# Minibinder swaps against a Bacteroidota anti-sigma factor antagonist

An arginine on a loop stood out in the otherwise helical, largely hydrophobic binding site of this target, an anti-sigma factor antagonist from Bacteroidota. Every structure here was predicted, and every binding outcome was inferred from those models without measurement.

Target sequence: MDVEKENFSDVMVLTLVAKDANLSRSDIFKEYVFEEIESGESNIVISFENVEYLDSSFLGALVAILKKLTPIGGKLVLVELNNDIQNLFELTRLDKIFIIRNSVDSAYIEFKK

Starting minibinder, 63 residues: SSSFAVIFKKETIRDILDLLEEKYDREEDEEDREELKEIIQQMRFFESLPRNDPEAVLAIFLQ

In silico complex, binder last:
């Protein structure tokens, strides 16, 4: 599977396994996360520790996930982005709508607010 | 200077705008509100540009 799932208390941590987060994976990943949200998950961390490349289709999937979480009071935190991916969020200004942290541990602070 | 281009689906731009507008409505810091407003205006500009594929929005960012 392209995603590893771990639950810690009321937080679901999803680790992307593939090094490319691209068009061929974006809809499948979005639908997987949508099903998890519909089953009751509302506090989600996505780890990019293995990801070397991310394209606009995957950005679109992340936007859709965030938009599904917002009305239910859920939170999405993105962690462990490499420098190139972090620059992509900054250049597109998407860093202003996403919560980006260095690690899963630092992401937990966002769920205690 | 250089530029960077991204192609978004039309619905992705609309989703981004919805999220930005919700954040802007809740934001109390005037500097942060102005920054959000500038981003909203930029995204609306990209949405308004004529395009060959009506479902694809070309977003051009200056570095």
């Amino acid at each position: 599977m392209d995603v590893e799932k771990e639950n810690f208390s009321d937080v679901m941590v999803l680790t992307l396994v593939a090094k490319d987060a691209n068009l061929s994976r974006s809809d499948i990943f979005k639908e997987y996360v949508f099903e998890e949200i519909e089953s009751g998950e509302s506090n989600i961390v996505i780890s990019f520790e293995n990801v070397e490349y991310l394209d606009s289709s995957f950005l679109g999937a992340l936007v859709a996930i965030l938009k599904k979480l917002t009305p239910i009071g859920g939170k999405l935190v993105l962690v462990e982005l490499n420098n190139d991916i972090q620059n992509l969020f900054e250049l597109t200004r998407l860093d202003k709508i996403f919560i980006i942290r260095n690690s899963v541990d630092s992401a937990y602070i966002e769920f205690k607010k | 200077s250089s530029s960077f281009a991204v192609i978004f689906k039309k619905e992705t731009i609309r989703d981004i705008l919805d999220l930005l507008e919700e954040k802007y409505d809740r934001e109390e810091d005037e500097e942060d509100r102005e920054e959000l407003k500038e981003i909203i205006q930029q995204m609306r500009f990209f949405e308004s540009l004529p395009r060959n594929d009506p479902e694809a929005v070309l977003a051009i960012f200056l570095q």

That arginine, target R93, and the nearby K96 formed salt bridges with E35 on the binder's second helix. The binder's first helix lay across target G60, V63, L66, K67, L94 and I97, while its two strands covered target S56, L59, L88, L91 and T92. Each round began from the best design so far, called the parent.

Round 1. V6I/L62P increased predicted affinity. On the binder's first strand, V6 had only grazed target S56 and T92, whereas the larger isoleucine packed against both. On the second strand, P62 brushed target L91, where leucine had made no lasting contact. Better filling at position 6 is a plausible cause, although the swaps were not tested separately. This design became the parent.

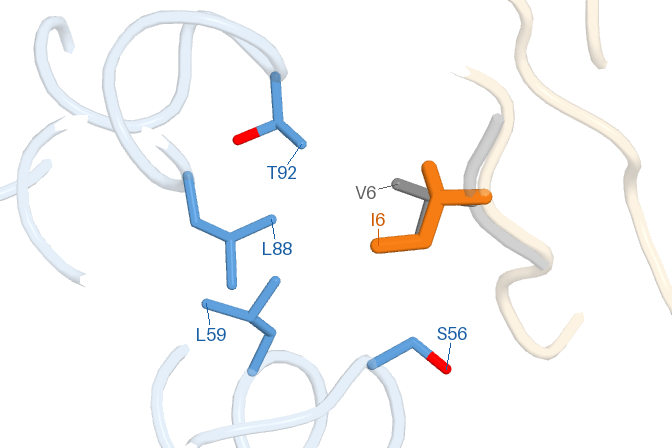
V6I beside target S56, L59, L88 and T92, with the old side chain gray, the new one orange and target residues blue. Here and below, any dashes link polar atoms that lie close in one sampled model; a bond that most other predictions lack is treated as absent in the text.

Round 2. With F8L/R26E/I39T, predicted affinity was far lower. The first-strand F8 ring had rested on target S56 and L59, but leucine scarcely reached S56. In the second helix, T39 kept target R93 and lost K96, and binder E35 lost its salt bridge to R93. Position 26 stayed off the interface. Shrinking two hydrophobic side chains probably left both patches poorly covered.

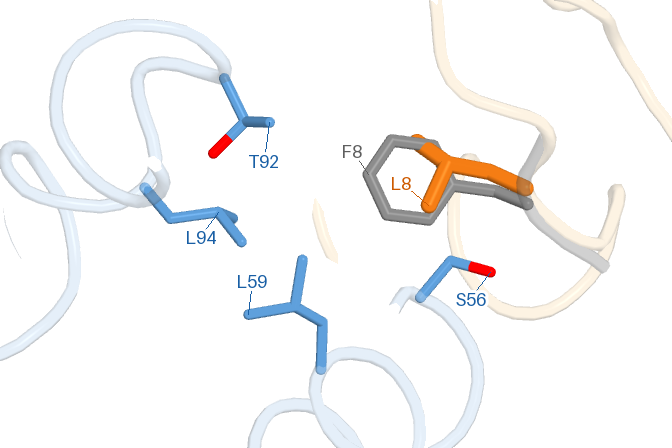
F8L with target S56, L59, T92 and L94.

Round 3. F4W/K23Y made a much poorer predicted binder. F4 had spanned target L88 and L91, while tryptophan held only L91, and neighbouring binder I6 lost its packing. In the first helix, Y23 traded contact with target K96 for packing on I97 and a hydrogen bond to its backbone. The bulky indole may have displaced the first strand, outweighing that new bond.

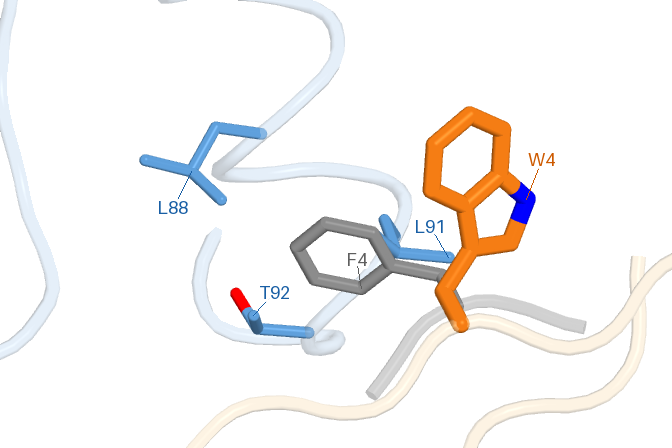
F4W near target L88, L91 and T92.

Round 4. E11Q/L20A, both in the first helix, left predicted affinity about unchanged. Q11 picked up a glancing contact with target K67, and alanine gave up most of leucine's packing on target I97. Binder D15 gained contact with target V63, while binder E35 and F61 lost interactions with target R93. A large side chain at position 20 seemed dispensable here, but the parent was kept.

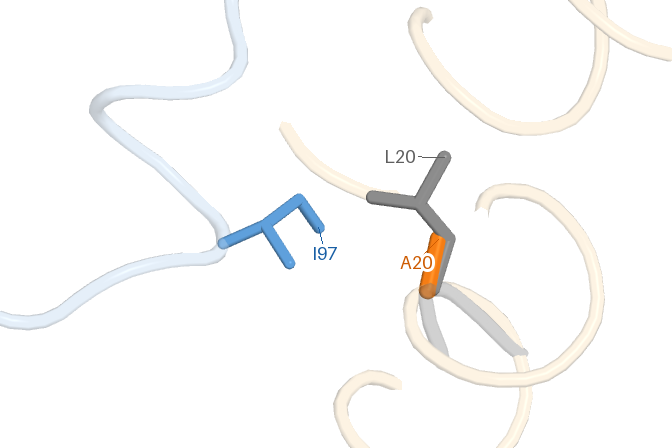
L20A next to target I97.

Round 5. L19I/E22D was predicted to be harmless and was not carried forward. In the first helix, isoleucine met the same target residues as leucine: L66, K67 and I97. D22 skimmed target T70 as glutamate had, and binder K23 gained packing on I97. Both swaps preserved the local chemistry, which fit the flat result.

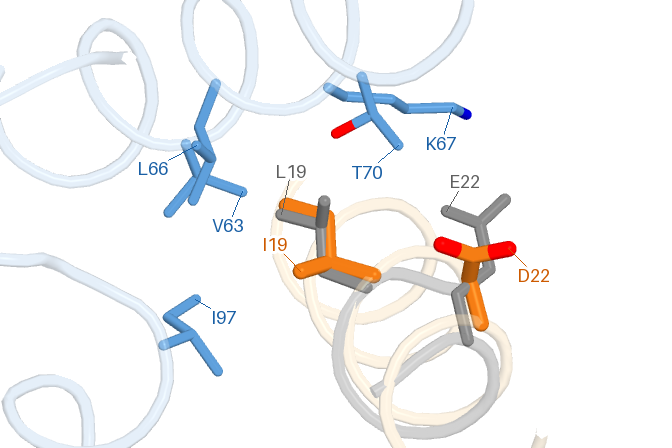
L19I/E22D facing target V63, L66, K67, T70 and I97.

Round 6. I39L/M43Y scored level with the parent, which stayed in place. In the second helix, leucine lay against target R93 and K96 as isoleucine had, presumably using the nonpolar stretches of those long side chains. M43 had hardly touched target T92, whereas tyrosine hydrogen-bonded to its backbone. Lost packing of binder F61 on target R93 and binder Q63 on target L91 may have offset that bond.

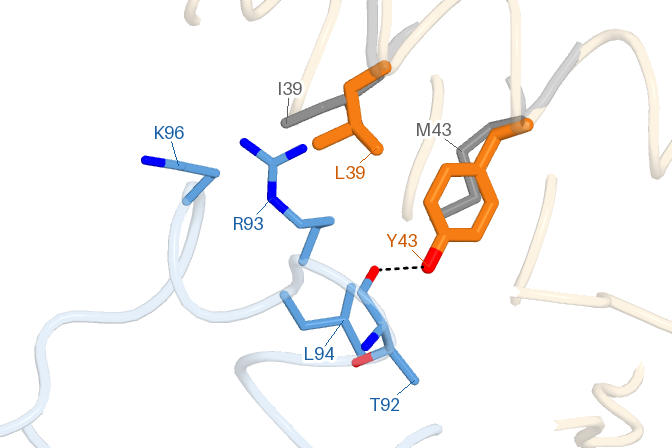
I39L/M43Y with target T92, R93, L94 and K96.

Round 7. Predicted affinity held steady with L19I/D32Y, and neither swap was kept. I19 again preserved leucine's contacts. In the second helix, D32 had no stable partner, while tyrosine reached the backbone of target K96 with a hydrogen bond. Such a bond may add little when it merely replaces one with water.

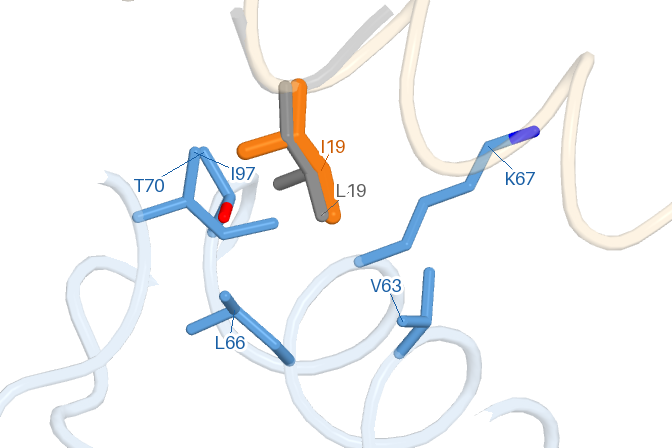
L19I among target V63, L66, K67, T70 and I97.

Round 8. D15Q/E35D decreased predicted affinity. Neutral Q15 in the first helix packed on target A64 and K67 but could not keep aspartate's salt bridge to K67. D35 retained its charge, yet was a carbon shorter and lost the bridges to target R93 and K96. These basic residues appeared to need acidic partners with enough reach, though the cost could not be divided between the swaps.

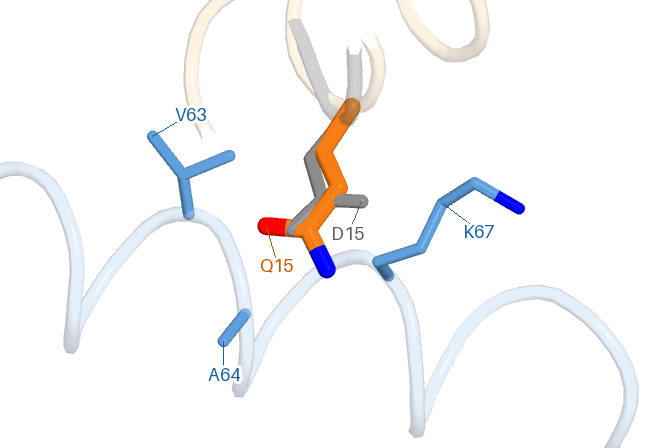
D15Q beside target V63, A64 and K67.

Round 9. I6S/L19M scored far below the parent. Small, polar serine lost isoleucine's packing on target T92 and only grazed S56. Methionine kept leucine's partners and added target V63, but binder T12 and D18 lost packing on target G60 and K67, respectively. Binder E35 also lost its bridge to target R93. A gap under the first strand, a shifted first helix, or both could explain the drop.

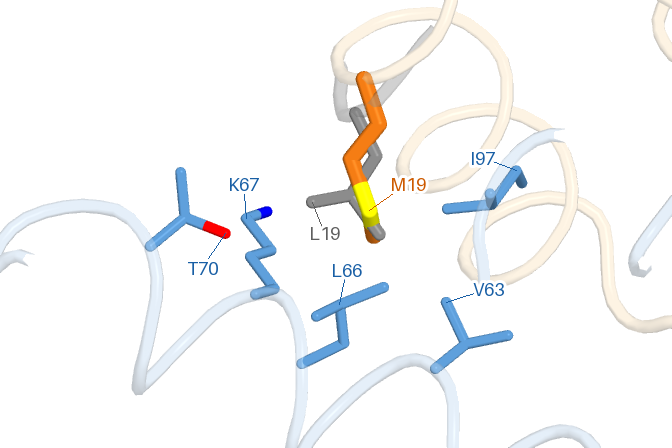
L19M with target V63, L66, K67, T70 and I97.

Round 10. F8L/I39L was predicted to be harmful. L8 again lost target L59 and most of its contact with S56, while L39 maintained the packing on target R93 and K96. Because I39L had been tolerated in round 6, the missing aromatic ring was the likelier cause.

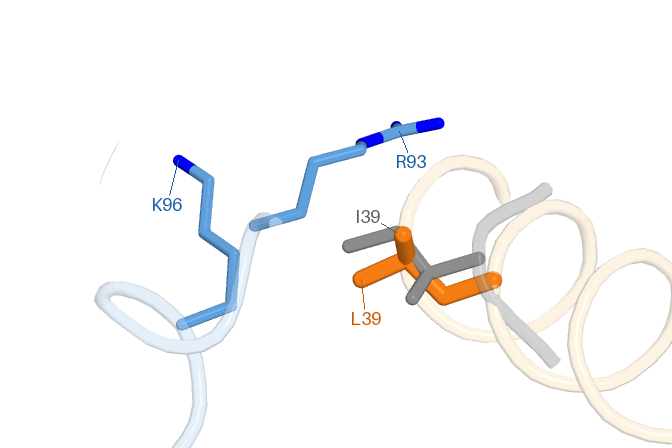
I39L against target R93 and K96.

Round 11. L19I/Q42L/P54N made no clear difference to predicted affinity, so the parent remained. I19 packed as leucine had, and loop position 54 stayed clear of the target. In the second helix, L42 could not make glutamine's hydrogen bond to target R93, which also lost its bridge to binder E35. A new backbone hydrogen bond from binder P62 to R93, plus binder F4 packing on target T92, may have compensated.

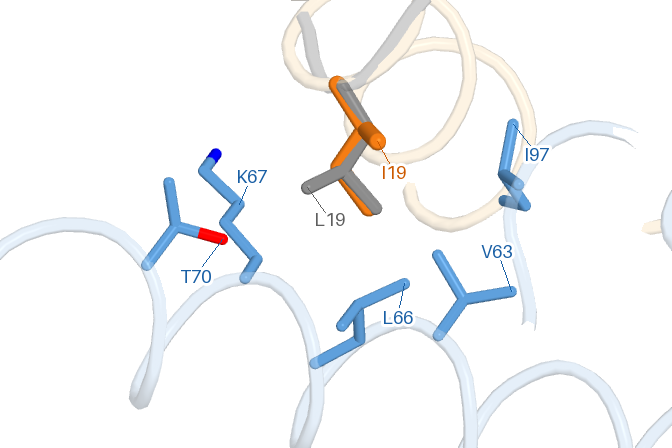
L19I near target V63, L66, K67, T70 and I97.

Round 12. E22F/A56E was about as good a predicted binder as the parent and was set aside. Phenylalanine settled on target T70, which glutamate had only brushed, and binder position 56 on the second strand made no lasting contact in either form. Extra packing at this edge of the site apparently offered little.

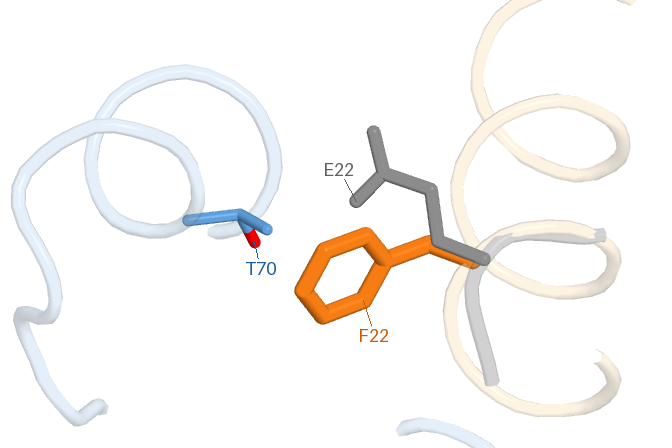
E22F beside target T70.

Round 13. Predicted affinity was higher with L19I/M43Y/E47D. I19 retained target L66, K67 and I97, and Y43 replaced methionine's faint contact with a hydrogen bond to the target T92 backbone. Position 47 in the second helix had no steady partner before or after. L19I and M43Y had each appeared in neutral rounds, so the contacts did not fully explain the gain, though the packing losses of round 6 were absent this time. All three swaps entered the new parent.

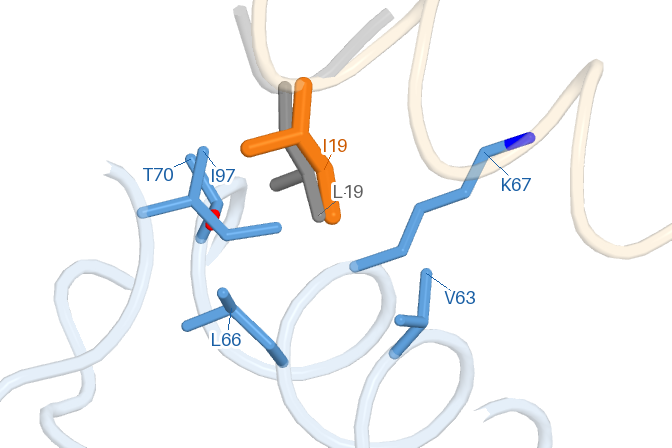
L19I facing target V63, L66, K67, T70 and I97.

Round 14. E22F/D32Y scored about the same as the new parent and was not adopted. Two acidic residues without stable contacts became aromatics, with F22 resting on target T70 and Y32 hydrogen-bonding to the target K96 backbone. Binder I19 gained target V63, while binder E35 lost its bridge to target R93. As before, added peripheral contacts brought no net predicted benefit.

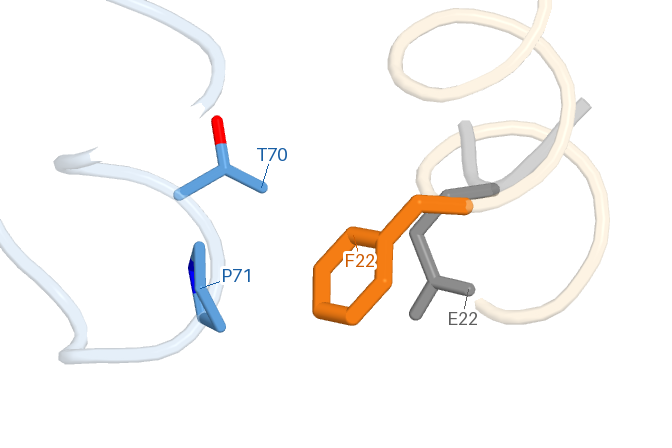
E22F with target T70 and P71.

Round 15. F8L/E11Q/E31D lowered predicted affinity. Helical positions 11 and 31 had no steady target contact in either form. L8 once more fell away from target L59 and barely met S56, and binder I6 lost its packing on target T92. This again suggested that the F8 ring helped seat the first strand.

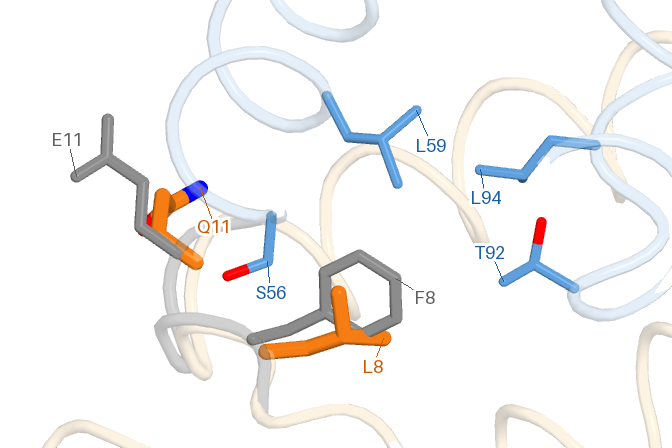
F8L/E11Q with target S56, L59, T92 and L94.

Round 16. E22F/Q41A/Q42L gave a poorer predicted binder. F22 gained packing on target T70, second-helix position 41 stayed off the interface, and L42 lost glutamine's light touch on target R93. Binder I6 also slipped off target T92. E22F and Q42L had been tolerated in other combinations, so an indirect effect of Q41A or of the combination was possible, but the contacts did not settle the cause.

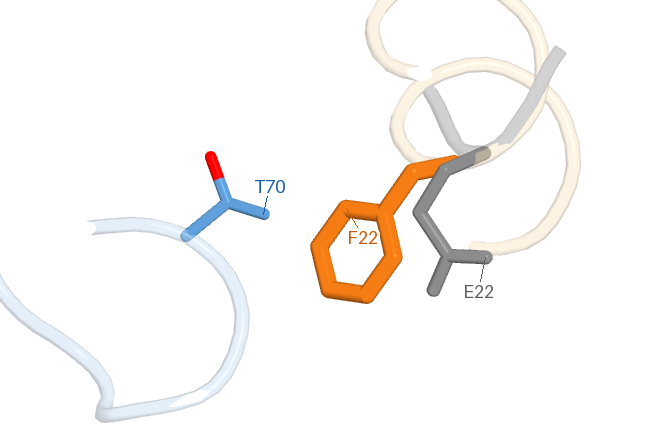
E22F next to target T70.

The best design was the round 13 parent, carrying V6I/L19I/M43Y/E47D/L62P. Its predicted affinity was higher than that of the starting design, and its interface was modelled with confidence.

Final sequence: SSSFAIIFKKETIRDILDILEEKYDREEDEEDREELKEIIQQYRFFDSLPRNDPEAVLAIFPQ

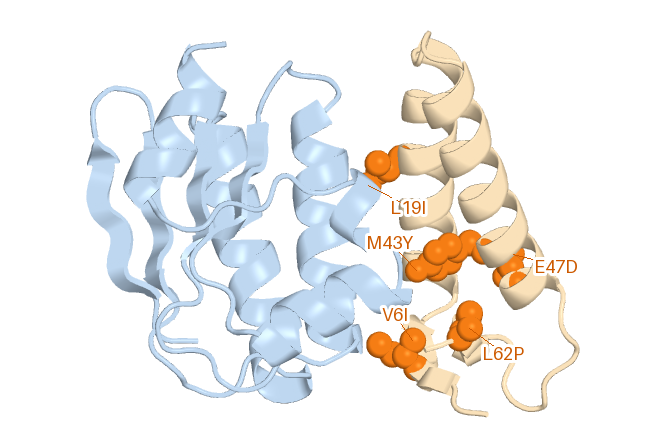
The final complex, with the target pale blue, the binder pale orange and side chains that differ from the start as orange spheres.

The predictions favored a binder with well-fitted hydrophobic side chains on its first strand: F4 on target L88 and L91, I6 on target S56 and T92, and F8 on target S56 and L59, alongside a backbone hydrogen bond from binder I7 to S56. In the first helix, aliphatic I16 covered target V63 and L94, and either isoleucine or leucine at position 19 covered target L66, K67 and I97. Acidic residues met the basic ones, with binder D15 and D18 paired to target K67, and binder E35 to target K96 and R93, although the R93 bridge was sometimes lost without predicted cost. The second helix accepted isoleucine or leucine at position 39, and its Y43 reached the target T92 backbone as part of the best combination.

The changes to avoid, each seen only alongside other swaps, were leucine at binder position 8 most consistently, then tryptophan at 4, small polar residues at 6 or 39, and removing the charge at 15 or shortening the acid at 35. Aromatics at binder positions 22 and 32 added contacts without improving predicted affinity.